# Side-chain substitutions in a minibinder for the acyl-CoA thioester hydrolase YciA

Target, YciA: MSRHDPAFIEQKIAYSESRIAKVVFPPTINHHSTLFGGAALAWMDEVSFITATRFCRKRLVTVSTEKINFQTPIPSGSIVELVGRVSRVGNTSLTVTVTVFLESMYQDGSEAVINGQFNFVAVDDNGKSTPLFD

Starting binder, a 91-residue minibinder: DVLEQFEKMEKMLDSFEKNAGDNSEAKKLLDKFKKKFKKAKKEFEEVYKETGDADSKEARKIYREVMEEFLDLIDELSEYDEFDLVFFFLR

Co-folded model of the target and the binder:
């Protein structure tokens, strides 16, 4: 039995959902997809932490981040939107799924091209795991 | 990639085993999870050999499932003083 009812949890999930959007510029893109993959991972990490912090205002440590090689080339001039949403709520841990959407500057619509999961644990001042909610 | 994630989890488990010392209850929890980890790693290796893709949908599913169990282990270990997460995961 959770200390908090499912409606409370769903409200926290909705409140914490976070988005960032980026334009893919030629001067910041490597000549290989590897450097862009690193940039995309950094953006995913940022939105995941913002999402997790909004969900749980406790000290959070990152237990794992998915380091997925991005295999689909993203053209210069594309828009990338990253959406972080809590997808799993444990007693002391939460999972944020970050989805990356690719959008052309010149056409409406977007498509999800990659997602990754980021796992966080709430910790107390001594660095020990603590429940997400009191 | 998923291969790197399994290696990182294995290193964290080795550290947890050291930190457990002679705490028999924590060691039982760790041993139980290590069996699940070895099974998951073997399943991942079979998928990787078959597909050649460490980041396939199937490989990621195997990792995500064992990661959920790892988070459950961390929750169970929180009752013992030997397991300080900040030094492993501080960003």
């Amino acid at each position: 039995m959770s200390r908090h009812d499912p409606a409370f949890i769903e409200q926290k999930i909705a409140y914490s959902e976070s988005r960032i959007a980026k334009v893919v510029f030629p001067p910041t893109i490597n000549h290989h997809s590897t450097l862009f993959g690193g940039a995309a991972l950094a953006w995913m990490d940022e939105v995941s932490f913002i999402t997790a912090t909004r969900f749980c205002r406790k000290r959070l440590v990152t237990v794992s981040t998915e380091k997925i090689n991005f295999q689909t080339p993203i053209p210069s001039g594309s828009i990338v939107e990253l959406v972080g949403r809590v997808s799993r709520v444990g007693n002391t841990s939460l999972t944020v799924t970050v989805t990356v959407f690719l959008e052309s500057m010149y056409q409406d619509g977007s498509e999800a091209v990659i997602n990754g999961q980021f796992n966080f644990v709430a910790v107390d001042d001594n660095g020990k795991s603590t429940p997400l909610f009191d | 990639d998923v291969l790197e994630q399994f290696e990182k989890m294995e290193k964290m488990l080795d550290s947890f085993e050291k930190n457990a010392g002679d705490n028999s209850e924590a060691k039982k929890l760790l041993d139980k999870f290590k069996k699940k980890f070895k099974k998951a790693k073997k399943e991942f290796e079979e998928v990787y050999k078959e597909t050649g893709d460490a980041d396939s949908k199937e490989a990621r599913k195997i990792y995500r499932e064992v990661m959920e169990e790892f988070l459950d282990l961390i929750d169970e270990l929180s009752e013992y003083d030997e397991f300080d997460l900040v030094f492993f995961f501080l960003r």

The site is mainly a β-sheet face, where target V61, V63 and V121 form a nonpolar patch bordered by E66, R88 and the loop from V123 to S129. The binder covers it with helix 3 and a C-terminal tail, while helix 1 reaches one edge. All structures and binding outcomes here are computer predictions, not measurements. Each variant is built on the current lead, initially the starting binder, and compared with it. Substitutions always refer to the binder.

## The tail and the middle of helix 3

S78G+D81V+L85V+F89M alters residues that meet target S129 (S78), K128 (D81, by a salt bridge), V121 and V123 (L85), and V61 to V63 (F89). Predicted engagement of the target wanes sharply. No reliable pose emerges, possibly because the tail loses nonpolar bulk and a charge pair together.

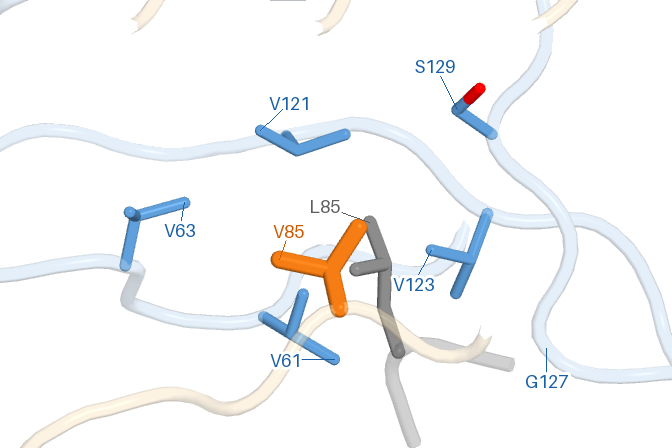
L85V near target V61, V121 and V123, with the old side chain gray, the new one orange and target residues blue. The close-ups each come from a single predicted structure, whose polar contacts are dashed; the discussion ignores those that don't recur across predictions.

In D55N+E68N+D84N+R91H, E68 starts against target R88 and R91 pairs with target D45, while D55 and D84 only graze the target. The modelled interaction benefits, and this variant becomes the current lead. N84 hydrogen-bonds to the backbone of target N126, whereas N68 and H91 make only light contact. The new bond may help, and the D45 salt bridge seems dispensable.

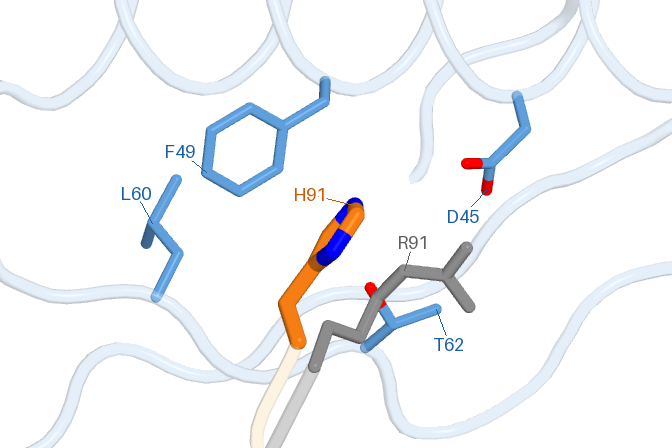
R91H beside target D45, F49 and T62.

L71W+F83M changes a leucine nestled among target V63, R88, S93 and N119, and a phenylalanine that skims target G127 and K128. Relative to the current lead, it probably binds far worse. The complex has no dependable pose; tryptophan may be too large for the leucine's niche, although F83M could contribute.

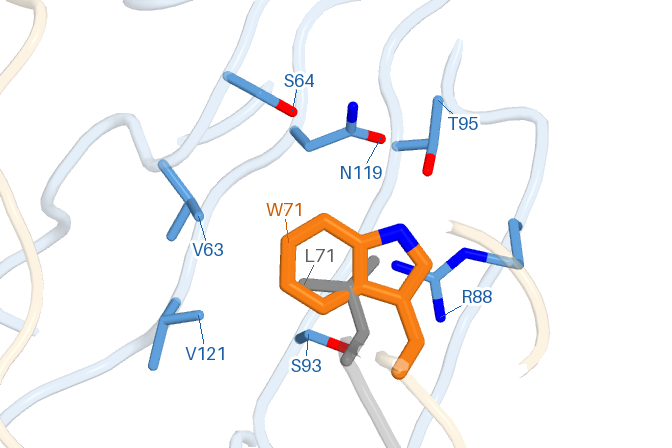
L71W among target V63, R88, S93 and N119.

## The sheet and its borders

Of the residues changed in Q5E+D14K+L30I+F88L, only Q5 has a steady contact, a hydrogen bond to the backbone of target T65. The set appears beneficial to predicted binding and is carried forward. E5 keeps that bond, L88 settles against target V61 and V63, and binder M12 reaches target V63, although N84 loses its hydrogen bond. Fuller coverage of the valines is a plausible explanation.

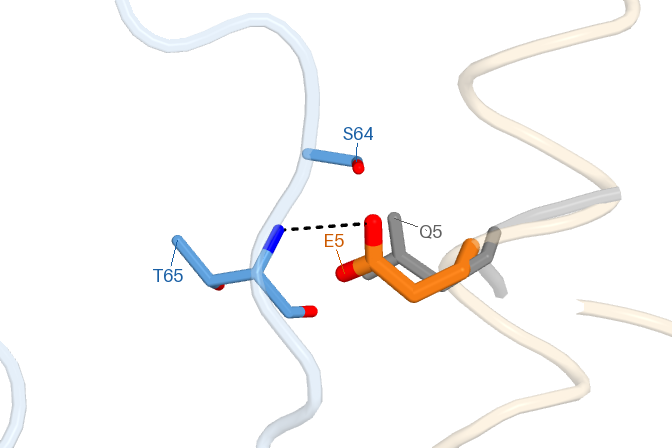
Q5E next to target S64 and T65.

E5Q+R64N+F70I+V86A involves E5 at target T65, F70 on target V63, the lightly touching V86, and R64, which pairs with target E66 and hydrogen-bonds to target N115. In the model, it seems to hurt binding greatly. Q5 retains the backbone bond, but N64 hardly reaches the target and I70 loses contact. Both shorter side chains likely leave gaps.

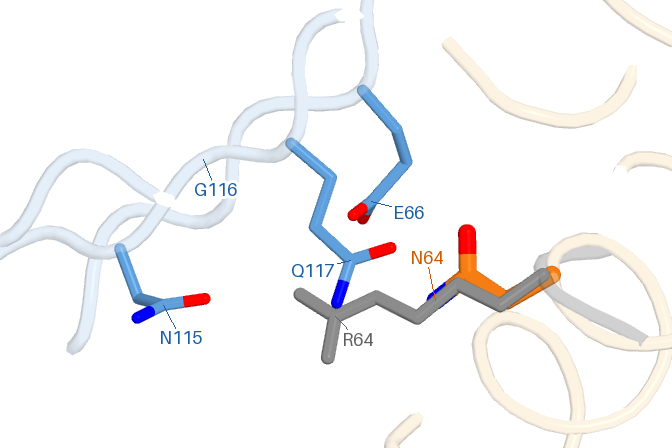
R64N near target E66, N115 and Q117.

D75T+S78W+E79D+L85Y replaces D75, hydrogen-bonded to target N91; S78, against target S129; E79, barely reaching target K128; and L85, on target V61, V121 and V123. Computed engagement falls steeply. No credible pose remains, perhaps because two large rings crowd the target loop.

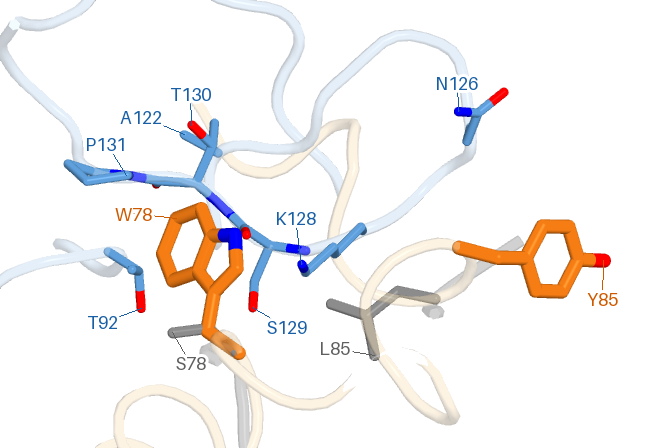
L85Y and S78W, laid onto the earlier design's pose, near target T92, K128 and S129.

In Y63F+L90P, Y63 hydrogen-bonds to target S64 and leans on target E66, while L90 has no steady contact. The predicted interaction benefits, making this the current lead. F63 rests against target S64 without the hydrogen bond, and P90 stays off the target. The contacts do not explain the gain, though proline might stiffen the tail.

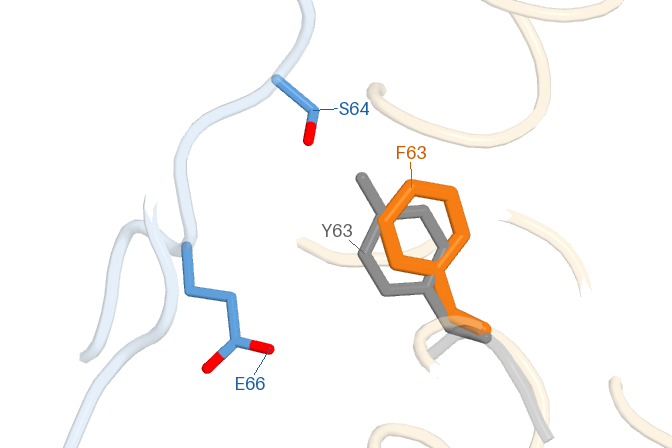
Y63F beside target S64 and E66.

## The valine patch and target R88

F70M+D72Q+L85I+L88I changes three residues on the target valines, plus D72, which forms a salt bridge with target R88. Relative to the current lead, it is expected to bind far worse. M70, Q72 and I88 lose steady contact, and I85 keeps target V123 but leaves V61 and V121. Side-chain shape may therefore matter as well as hydrophobicity, though the lost salt bridge complicates that reading.

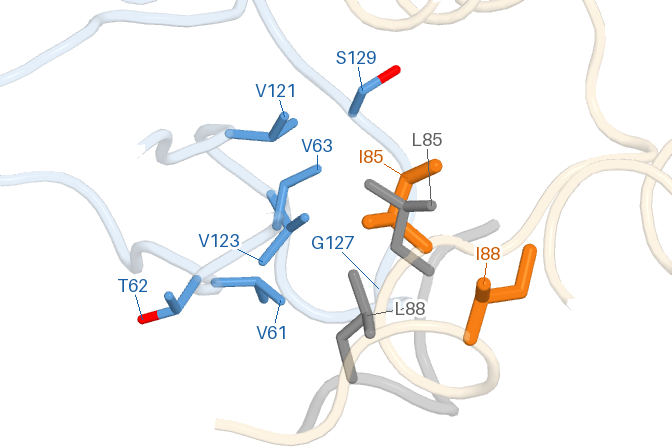
L85I and L88I near target V61, V63, V121 and V123.

D31K+N84D changes D31, which is off the interface, and N84, which lies against target G127. It appears inconsequential for predicted binding and is not retained. D84 keeps the same contact and K31 makes none, suggesting that both positions tolerate a change of charge.

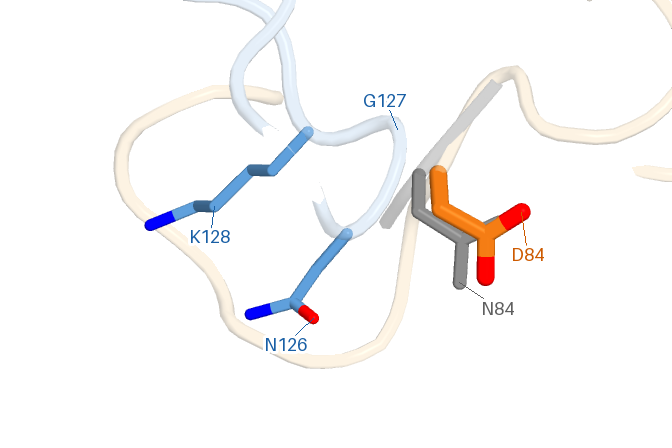
N84D beside target N126, G127 and K128.

E5R+N55H+D72S+L88V alters E5 at target S64, N55 at the fringe of target K67, the D72 salt bridge, and L88 on target V61 and V63. It seems to hurt modelled binding severely. H55 gains contact with target K67 to N69, but S72 loses target R88, V88 only brushes the sheet, and R5 sits near the like-charged target K67. The peripheral gain apparently cannot offset these changes.

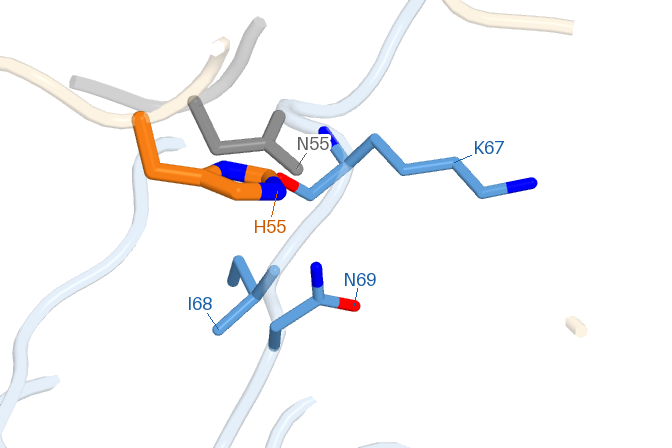
N55H alongside target K67, I68 and N69.

F63T+N68W+L71S+F89D replaces F63 at target S64, N68 at target R88, L71 in its niche, and F89, which now spans target R59, V61, V123 and G127. Predicted engagement wanes drastically. No reliable pose is found, consistent with three nonpolar contact residues turning small and polar.

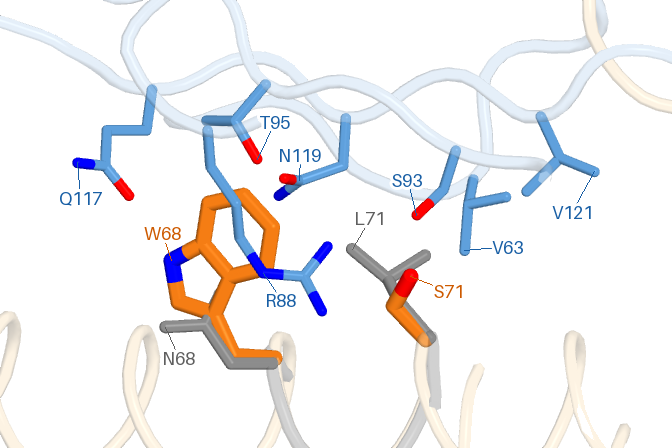
L71S and N68W, laid onto the earlier design's pose, near target V63, R88 and N119.

In K8F+D72Y+N84A+L85S, K8 starts near the like-charged target K67, D72 pairs with target R88, N84 touches target G127, and L85 covers the valines. The computed interaction suffers badly. F8 grazes target V63 and A84 meets target K128, but Y72 and S85 have no steady partners. Losing the salt bridge and leucine likely outweighs any relief of repulsion.

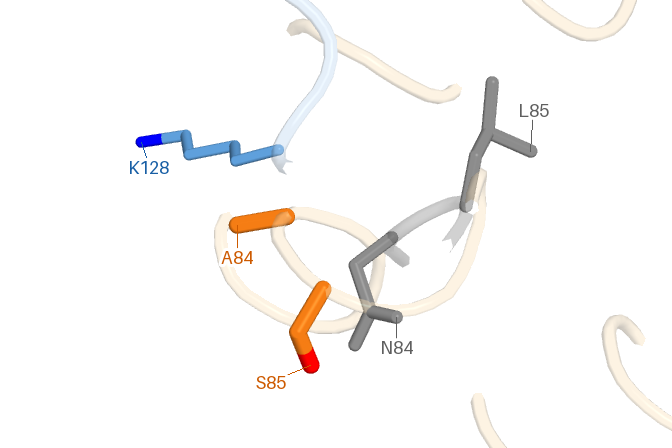
L85S and N84A near target K128, with the old binder laid onto the new pose.

## The polar rim and neighbouring nonpolar contacts

R60Q+R64S+D81N+L85E changes R60 at target I68, the partners of target E66 (R64) and K128 (D81), and L85 on the valines. Relative to the current lead, it probably binds far worse. No dependable pose results, plausibly because both salt bridges are removed and a carboxylate faces a nonpolar surface.

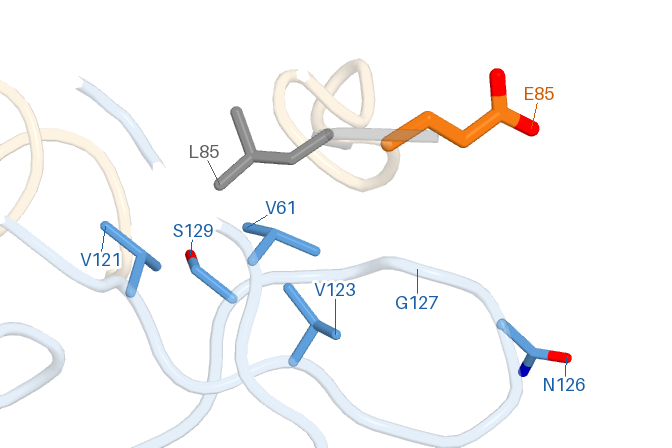
L85E near target V61, V121 and V123.

R64S+L71S shortens the arginine that meets target E66, N115 and Q117, and the leucine over target V63. It appears highly detrimental to predicted binding. The complex has no convincing pose, suggesting that at least one of these side chains is a key anchor.

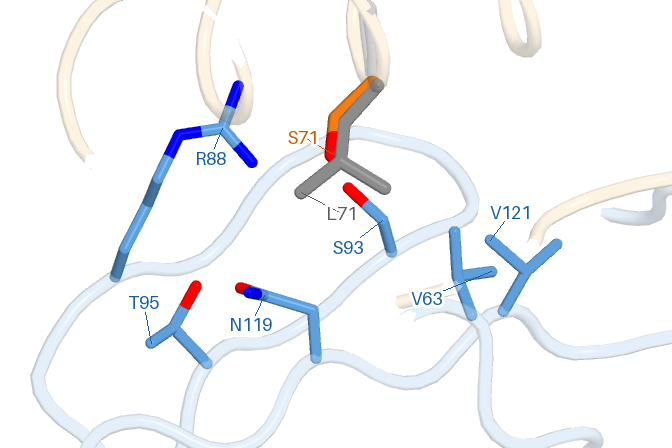
L71S, laid onto the earlier design's pose, among target V63, R88, S93 and N119.

E7D+N68E+L88F+H91R changes the non-contacting E7 and restores three starting residues in place of N68 at target R88, L88 on the valines and H91, now against target F49. It seems to hurt modelled binding. R91 regains its salt bridge to target D45, but F88 loses steady contact and D72 no longer pairs with target R88. These losses may outweigh the recovered charge pair.

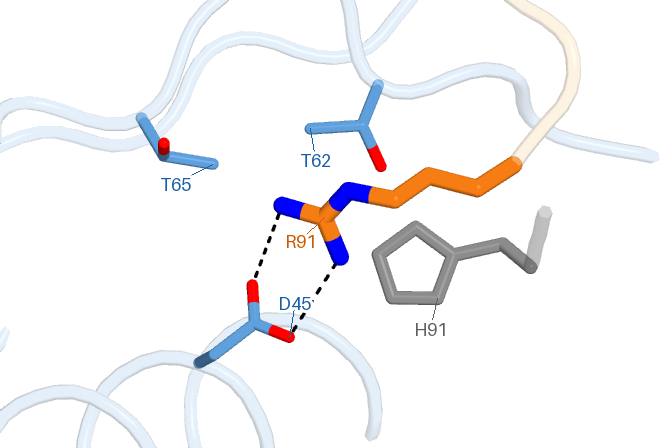
H91R near target D45, T62 and T65, with the old binder laid onto the new pose.

D1E+E5D+D72R+F89I alters D1, which skims target K67, together with E5 at target S64, D72 at target R88 and the broadly contacting F89. Predicted engagement wanes. E1 and D5 touch only lightly, R72 has no steady partner, and I89 retains only target V61. Charge reversal beside target R88 and a smaller tail footprint are both plausible causes.

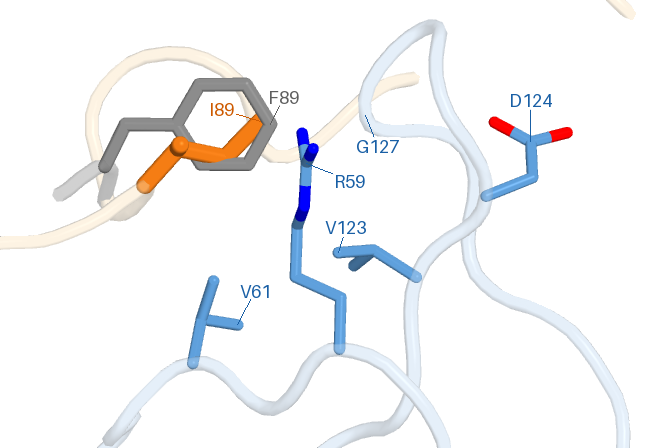
F89I near target R59, V61, V123 and G127.

## What the predictions favor at this site

The best design combines D55N+E68N+D84N+R91H, Q5E+D14K+L30I+F88L and Y63F+L90P. It has a confidently modelled interface and is predicted to bind far better than the starting binder.

Final binder: DVLEEFEKMEKMLKSFEKNAGDNSEAKKLIDKFKKKFKKAKKEFEEVYKETGDANSKEARKIFREVMNEFLDLIDELSEYDEFNLVFLFPH

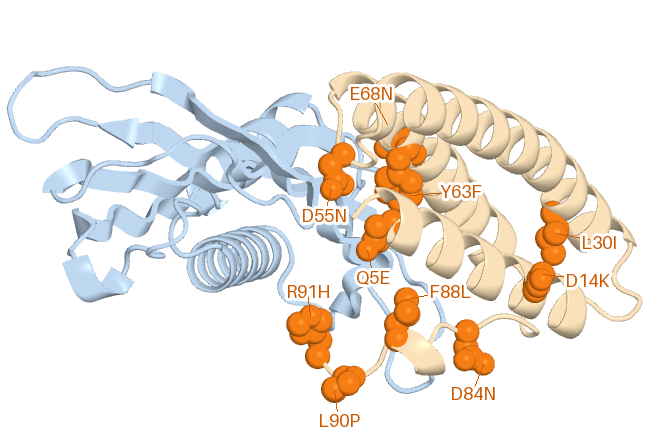
The final complex, with the target pale blue, the binder pale orange and side chains that differ from the start shown as orange spheres.

Because every variant combines substitutions, preferences at single positions are inferences. The predictions favor a closely fitted nonpolar layer over target V61, V63, V121 and V123, with leucine at binder positions 71, 85 and 88 and phenylalanine at 70 and 89. Around it, they favor complementary charges: binder R64 for target E66, D72 for target R88 and, less clearly, D81 for target K128. Binder positions 31 and 84 seem permissive, and the salt bridge to target D45 seems unnecessary.

The predictions disfavor polar or shortened side chains over the valines, large rings at binder positions 71 and 85, and even conservative swaps of the fitted leucines. New contacts at the periphery do not appear to compensate for disturbing this core or its flanking salt bridges.